Binding an RNA 2',3'-cyclic phosphodiesterase with an antibody Fv

This site poses a problem of mixed chemistry. On the RNA 2',3'-cyclic phosphodiesterase of a Candidatus Bathyarchaeota archaeon, aromatic and aliphatic side chains lie among lysines and arginines, so a binder has to cover oily surface while accommodating charge. All structures and binding outcomes here are computer predictions, not measurements.

Target: MVNKIYGAMENVSFKPFQVEIKGLGAFPNLRFPRVVWAGIRKGAEELRNIFEQLEPQLRKLGFQPDPKGFSPHITIARVKTGRNKAELAKTLKELAEKEFGVMIAKCLRLKKSTLTPRGPIYTTLKEVCR

Starting design: VH: QVQLQESGPGLVAPSQSLSITCTVSGFSLTDSDVNWVRQPPGKGLEWLGMISDEGDTLYNSALKSRLSISKDNSKSQVFLKMNSLHTDDTARYYCARLEYFGRMYWGQGTTLTVSS VL: DIVLTQSPASLSASVGETVTITCRASGNAYNRLAWYQQKQGKSPQLLVYYADNLADGVPSRFSGSGSGTQYSLKINSLQPEDFGSYYCQHEDVDSWTFGGGTKLEIK

Predicted complex (target, then binder):
Amino acid sequence: MVNKIYGAMENVSFKPFQVEIKGLGAFPNLRFPRVVWAGIRKGAEELRNIFEQLEPQLRKLGFQPDPKGFSPHITIARVKTGRNKAELAKTLKELAEKEFGVMIAKCLRLKKSTLTPRGPIYTTLKEVCR
Amino acid sequence: QVQLQESGPGLVAPSQSLSITCTVSGFSLTDSDVNWVRQPPGKGLEWLGMISDEGDTLYNSALKSRLSISKDNSKSQVFLKMNSLHTDDTARYYCARLEYFGRMYWGQGTTLTVSS
Amino acid sequence: DIVLTQSPASLSASVGETVTITCRASGNAYNRLAWYQQKQGKSPQLLVYYADNLADGVPSRFSGSGSGTQYSLKINSLQPEDFGSYYCQHEDVDSWTFGGGTKLEIK
Repeated sequence: MVNKIYGAMENVSFKPFQVEIKGLGAFPNLRFPRVVWAGIRKGAEELRNIFEQLEPQLRKLGFQPDPKGFSPHITIARVKTGRNKAELAKTLKELAEKEFGVMIAKCLRLKKSTLTPRGPIYTTLKEVCR
Repeated sequence: QVQLQESGPGLVAPSQSLSITCTVSGFSLTDSDVNWVRQPPGKGLEWLGMISDEGDTLYNSALKSRLSISKDNSKSQVFLKMNSLHTDDTARYYCARLEYFGRMYWGQGTTLTVSS
Repeated sequence: DIVLTQSPASLSASVGETVTITCRASGNAYNRLAWYQQKQGKSPQLLVYYADNLADGVPSRFSGSGSGTQYSLKINSLQPEDFGSYYCQHEDVDSWTFGGGTKLEIK
């Protein structure tokens, strides 16, 4: 299966593109947050294009479409307690336009996740770079 | 398939109470917030309140004294109750859910008419 | 609570034109500003969240912009399905607030 997934990855057409990481938010909302995230501004359309090329090929391999769709963002933290809600909301408002950086996206990587007591460890199984 | 569907009495007299039920499917109320929004005929949208996945509630401050939102997780139902109805409460009432960034699901809405 | 003032209240345009709708907040909205489309007789649909993030499935001819107290929705190359009403919405800690709406009509 890994080699078939790699074949699908090789069929994706893209060129290196800029990804701008900017702004913080919370899901589902500021009052009762469960996830803190950073936004993707520049590069979001290119990421969606890659997804649209890759998803049909994975569906042919038997992987079901994600019913939640595609929404590019970066999860920074998961909120596990209700402590400090007011401070978190204030910080998220203050950092709503914080620039975290820009990168050049060149590669698609297939990752294996191994859960440990200290959290997940990710290993690259396959890589396609442009 | 994520769905929300509102049901209510349709017609209610002034000073009476309203109860509207939002029945959901395709997701668990223990994982999602549900919001209530109304729209008077020919007018804009007005947020009424919400209930969180853990059951905490927020209300529109102008309506708070007349509103109550509750839910039954096992029945997949959210309830909107409004007391002391006025003719100005005539509107289409929606329940809505934000699933992830970029995805939001609305019911089709149910019309309430407050008239003698 | 922050008050949202949309302009214009109504707008006529032809298919193929580009239009811009604005939303002014009475105070800093911290980019927690969304745009919704509502076609007559239908439920609202999310177009843009967090000022400039396009919702899933929304065509790229829609774009949001702005910060602080000034926000805009731009629709390039209008299509027949784009006519209807548009609302901005702010999410604060304890509330949602909607703008008054903009009706976009075919010319």

Binder residues are marked HC (heavy chain) or LC (light chain), and unmarked residues are the target's. Numbering runs sequentially along each chain. Each mutant is made from, and compared with, the best design so far.

Would HC Y100K + HC R103F be a step backward?

Result: Yes, predicted binding worsens. In CDR-H3, HC Tyr100 packs against Phe27 and Lys68, while HC Arg103 hydrogen-bonds to the backbone of Pro67 and Lys68. The new lysine still meets Phe27 and bonds to His73, but the phenylalanine, unable to donate a hydrogen bond, finds no lasting partner. Neighboring HC Phe101 also leaves Phe27 and Trp37.

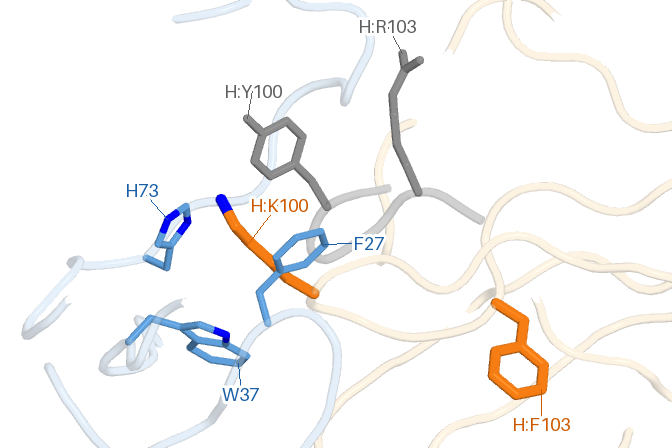
HC Y100K + HC R103F near Phe27, Trp37 and His73, with the old binder overlaid on the new pose, old side chains gray, new ones orange and target residues blue. Here and below, any dashes link polar atoms that lie close in one sampled model; only those that persist from model to model count as bonds in the text.

What would HC R103D + LC Y30R do to target engagement?

Result: Probably weaken it, though the modelled pose is unreliable. Aspartate cannot donate the backbone hydrogen bonds of HC Arg103, and arginine puts positive charge where LC Tyr30 of CDR-L1 rests against Lys93. Either could be responsible.

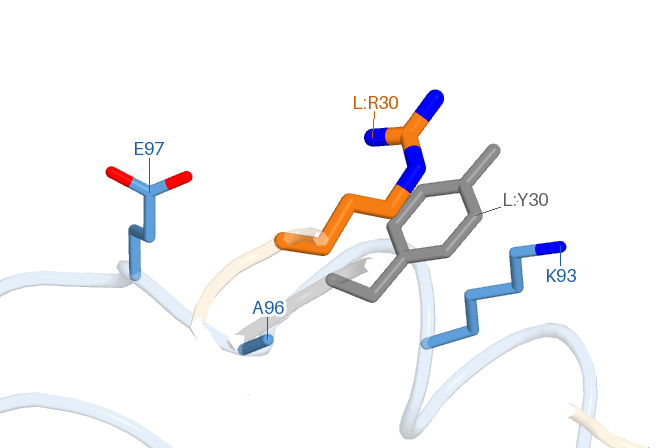
LC Y30R with Lys93, Ala96 and Glu97.

Is HC E99Q + LC E91Y a gain or a loss for binding?

Result: A large predicted loss, with no trustworthy pose. HC Glu99 only grazes Phe27 and Lys68, whereas LC Glu91 in CDR-L3 packs against Asn29 and hydrogen-bonds to the Leu30 backbone. A bulky ring may not fit against that loop, although the mutant also sheds two negative charges facing a basic site.

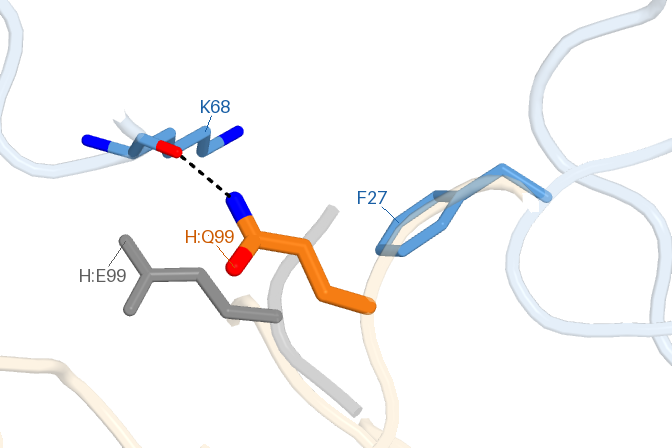
HC E99Q with Phe27 and Lys68.

If HC S52D + LC E91M were built, would it beat the best design so far?

Result: Probably not; it is predicted to fall far short, and its placement is uncertain. Methionine approximates the length of LC Glu91 but lacks its polar tip. In CDR-H2, aspartate brings a charge to where HC Ser52 touches Phe32, plausibly a poor match for an aromatic face.

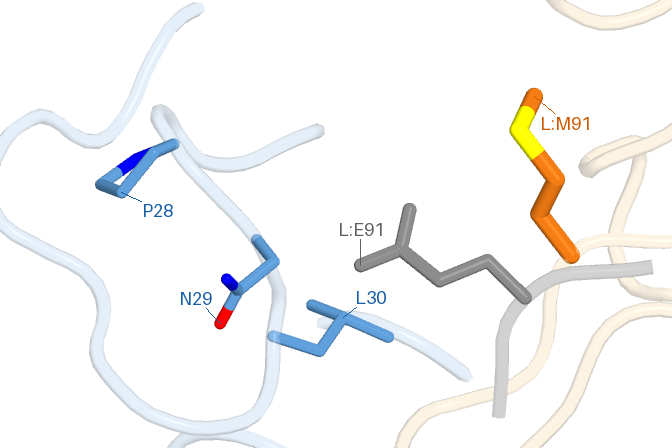
LC E91M with Pro28, Asn29 and Leu30.

Does HC S52N + LC E91V tend to improve or spoil binding?

Result: It is predicted to spoil it badly, again without a dependable pose. Asparagine is neutral but larger than HC Ser52, and valine is too short and nonpolar to bond with the Leu30 backbone. Replacement of LC Glu91 is common to these three heavy losses, which implicates it without isolating it.

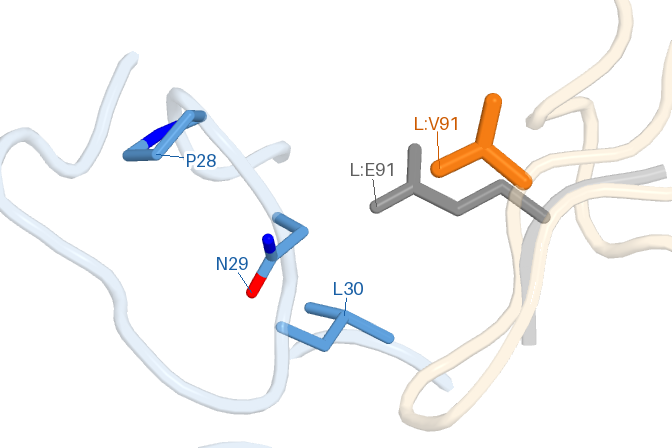
LC E91V with Pro28, Asn29 and Leu30.

Does HC D33L + HC L98P weaken or strengthen the association?

Result: It strengthens it in the model, and both changes are carried forward. HC Asp33 in CDR-H1 touches Pro28 and hydrogen-bonds to Asn29. Leucine gives up that bond but spans Pro28 and Phe32, a nonpolar pair that probably suits it. HC Pro98 only brushes Phe27, where the old leucine packed, so any benefit may lie in shaping CDR-H3. HC Glu54 also gains a salt bridge to Arg34.

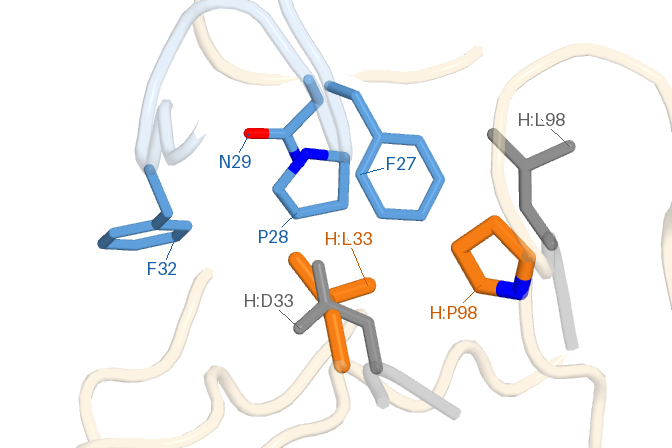
HC D33L + HC L98P with Phe27, Pro28, Asn29 and Phe32.

Would LC N31Y + LC R32D set the binder back?

Result: Yes, computed binding worsens. The tyrosine keeps the CDR-L1 contact with Glu97 and adds Arg41. However, LC Arg32 lies against Leu30 and bonds to the backbone of Leu24 and Leu92, and the short aspartate does none of this. LC Tyr50 and LC Glu91 lose backbone bonds too, suggesting a wider disturbance.

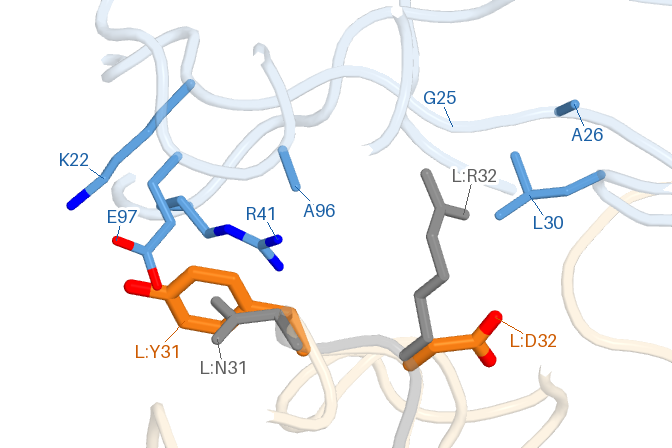
LC N31Y + LC R32D with Lys22, Gly25, Ala26, Leu30, Arg41, Ala96 and Glu97.

How would HC L33V + LC E91Q affect target engagement?

Result: Probably no change in predicted engagement, so neither is kept. Valine retains Pro28 but no longer reaches Phe32. Glutamine stays against Asn29 without the Leu30 backbone bond. Neither that bond nor the charge seems essential, then, and LC position 91 may chiefly need a polar side chain shaped like glutamate.

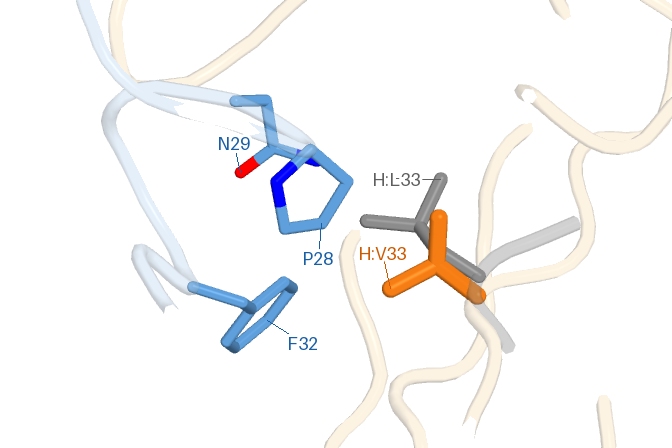
HC L33V with Pro28, Asn29 and Phe32.

Is HC L33D + LC R32E a gain or a loss?

Result: Seemingly a large loss in predicted binding, with no reliable pose. Aspartate returns charge to the Pro28 and Phe32 patch, while glutamate cannot donate the backbone bonds of LC Arg32. Both acids tried at LC position 32 appear in losing mutants, though neither is tested alone.

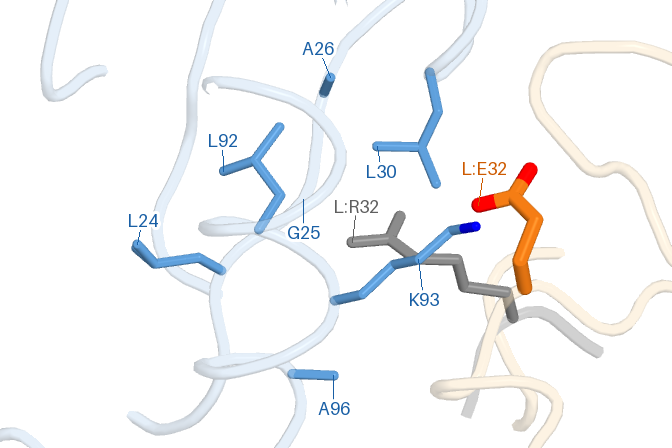
LC R32E with Leu24, Gly25, Ala26, Leu30, Leu92, Lys93 and Ala96.

Would HC G102N + LC L54Y, if built, outdo the best design so far?

Result: Probably not; they are predicted to be even, and the pair is set aside. Where glycine has no lasting contact, HC Asn102 meets Ser71 and bonds to the backbone of Lys68 and Phe70. In CDR-L2, tyrosine loses the faint touch of LC Leu54 on Arg48, and LC Tyr50 loses its Ala26 backbone bond. These effects may cancel.

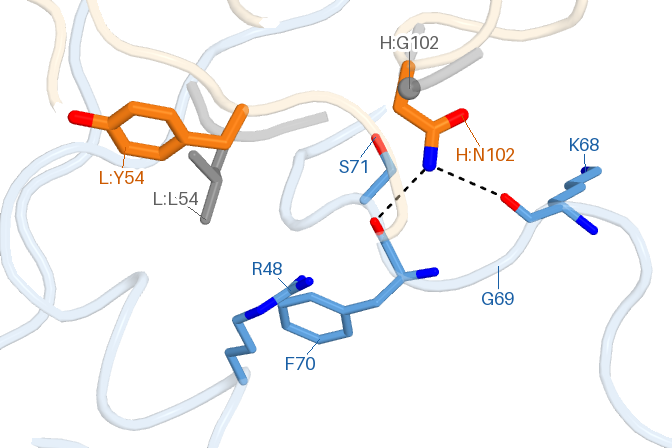
HC G102N + LC L54Y with Arg48, Lys68, Gly69, Phe70 and Ser71.

Does HC L33W + LC N53W improve or spoil binding?

Result: It is predicted to do neither, and is not adopted. HC Trp33 keeps Pro28 and Phe32 and adds Arg34. LC Trp53 turns a marginal CDR-L2 contact into packing across Trp37, Gly39, Ile40, Arg41 and Pro72. Meanwhile, LC Asn31 leaves Glu97 and LC Arg32 loses its Leu92 bond, so the bulk may be accommodated at its neighbors' expense.

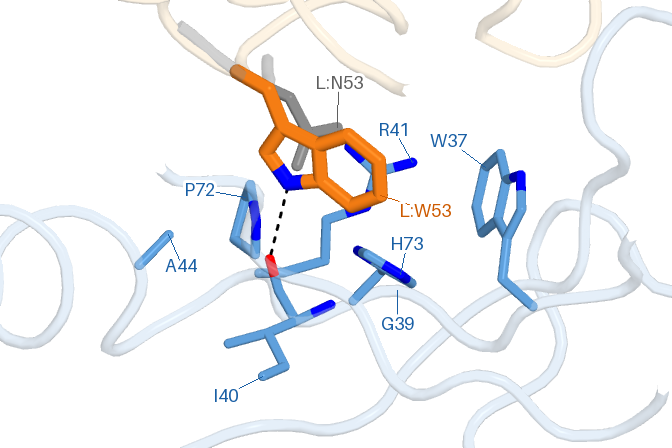
LC N53W with Trp37, Gly39, Ile40, Arg41, Ala44, Pro72 and His73.

Does HC G102S + LC D56W loosen or tighten the association?

Result: Neither, in the model, so the best design so far stands. HC Ser102 gains a hydrogen bond to Ser71 as LC Tyr49 loses one. In CDR-L2, tryptophan trades the Phe70 backbone bond of LC Asp56 for packing against Lys68 and Gly69. This target loop seems to accept different partners equally well.

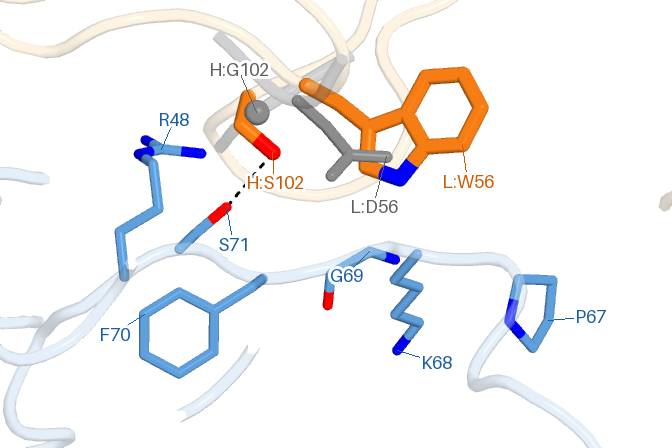
LC D56W + HC G102S with Arg48, Pro67, Lys68, Gly69, Phe70 and Ser71.

Would LC Y49N + LC D52Y be a step backward?

Result: No, a predicted step forward, and both changes are kept. Framework residue LC Tyr49 contacts Ser71 and His73. The smaller asparagine withdraws, and HC Tyr100 now packs and hydrogen-bonds with His73, perhaps using the vacated room. In CDR-L2, LC Tyr52 replaces a salt bridge to Arg41 with packing against it and a bond to the Lys22 backbone. An aromatic ring can be a good partner for arginine.

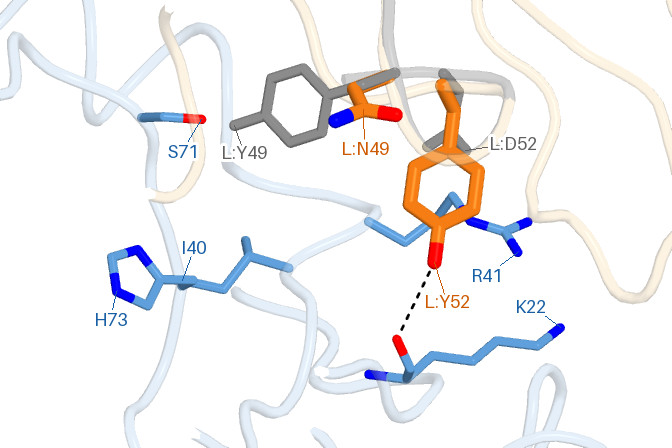
LC D52Y + LC Y49N with Lys22, Ile40, Arg41, Ser71 and His73.

What follows from HC P98G + LC Y52V for target engagement?

Result: Much weaker predicted engagement. HC Pro98 by now packs against Phe27, which glycine does not, and valine scarcely reaches Arg41 and cannot bond to Lys22. HC Tyr100 also loses Val35 and His73, consistent with a more flexible CDR-H3, although the two changes cannot be separated.

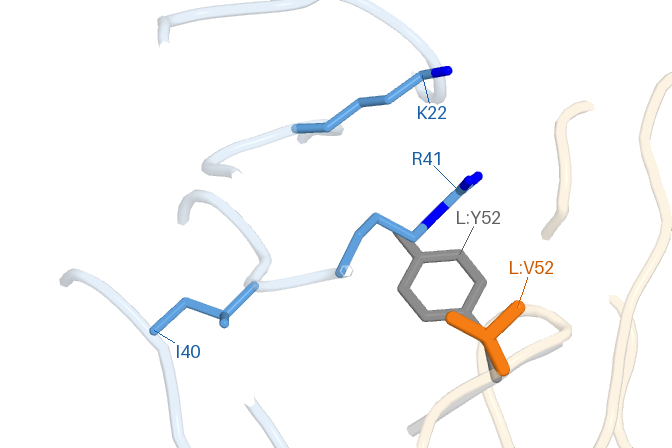
LC Y52V with Lys22, Ile40 and Arg41.

Is HC D56E + LC N31M a gain or a loss for binding?

Result: Seemingly a gain in predicted binding, and both changes are carried forward. In CDR-H2, HC Glu56 keeps the aspartate's contact with Phe32 and adds salt bridges to Arg34 and Lys85, probably thanks to its extra reach. LC Met31 gives up a hydrogen bond to Glu97 but packs against both Ala96 and Glu97.

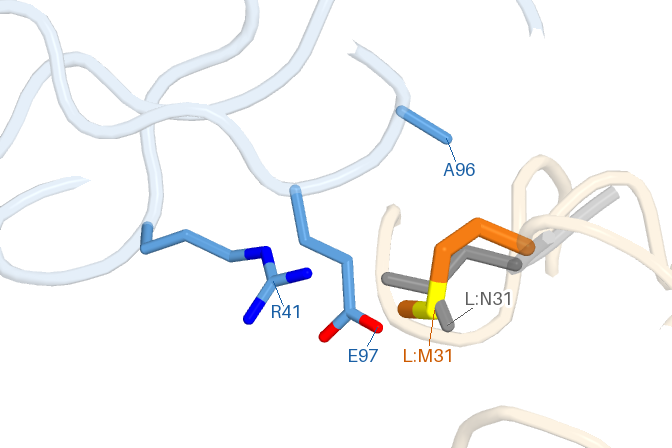
LC N31M with Arg41, Ala96 and Glu97.

Suppose HC L33K + HC F101D were built; would it beat the best design so far?

Result: Probably not; its predicted binding falls far short. Lysine still touches Pro28 and Phe32 and adds Asn29, but carries charge onto a largely nonpolar patch. HC Phe101 packs against Trp37, Ser71 and His73, whereas aspartate only skims Phe27, Lys68 and Ser71. Losing that ring is a likely cause, though not an isolated one.

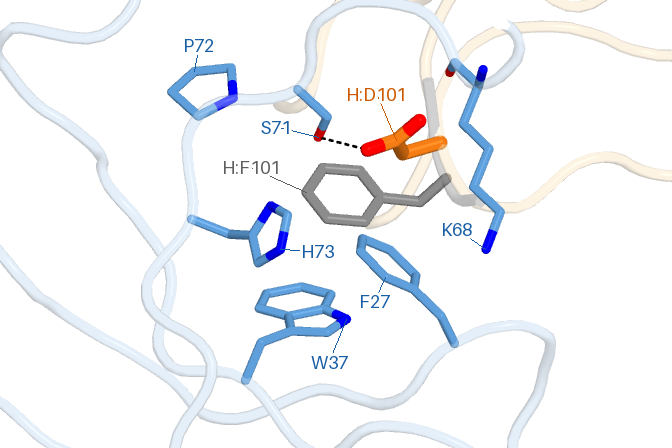
HC F101D with Phe27, Trp37, Lys68, Ser71, Pro72 and His73.

Does HC T57K + HC Y105I help or harm binding?

Result: Neither, by prediction, and the pair is not kept. HC Thr57 hardly meets Phe32, and lysine makes no lasting contact. Isoleucine loses the hydrogen bond from HC Tyr105 to the Pro67 backbone, while HC Phe101 gains Phe27 and Val35, possibly compensating.

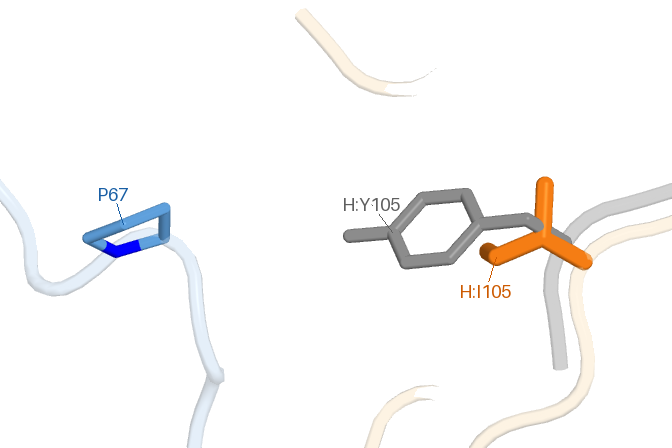
HC Y105I with Pro67.

The overall best design carries HC D33L + HC D56E + HC L98P + LC N31M + LC Y49N + LC D52Y. It is predicted to bind far better than the start, with a confidently modelled interface.

Final design: VH: QVQLQESGPGLVAPSQSLSITCTVSGFSLTDSLVNWVRQPPGKGLEWLGMISDEGETLYNSALKSRLSISKDNSKSQVFLKMNSLHTDDTARYYCARPEYFGRMYWGQGTTLTVSS VL: DIVLTQSPASLSASVGETVTITCRASGNAYMRLAWYQQKQGKSPQLLVNYAYNLADGVPSRFSGSGSGTQYSLKINSLQPEDFGSYYCQHEDVDSWTFGGGTKLEIK

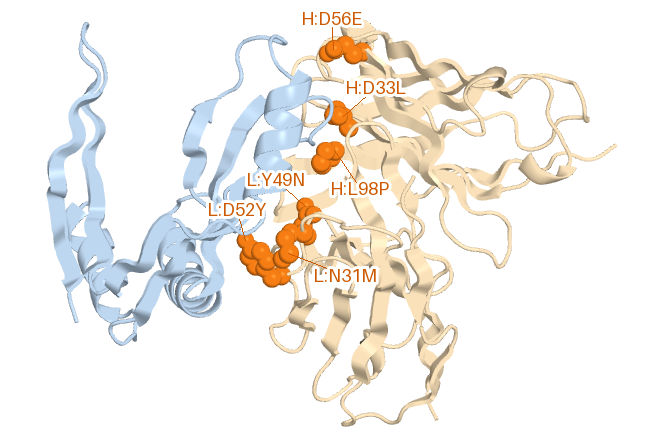
The final complex, with the target pale blue, the binder pale orange and side chains that differ from the start as orange spheres.

What does this target want? With the caveat that every change is tested in a pair, the predictions favor aromatic HC Tyr100 and HC Phe101 over Phe27, Trp37 and His73, proline at HC 98, and a nonpolar side chain at HC 33 against Pro28 and Phe32. They favor acids that reach the basic residues: HC Asp53, HC Glu54 and HC Glu56 around Arg34, LC Asp92 at Lys93, and LC Asp94 at Arg31. Tyrosine at LC 52 suits Arg41, alongside the smaller asparagine at LC 49, and methionine at LC 31 suits Ala96 and Glu97.

The predictions also favor keeping HC Ser52, the arginines at HC 103 and LC 32, and glutamate or glutamine at LC 91. They count against charge at HC 33 or HC 101, acids at LC 32, glycine at HC 98 and hydrophobic replacements at LC 91. Extra contacts alone, even from tryptophan, do not ensure better predicted binding.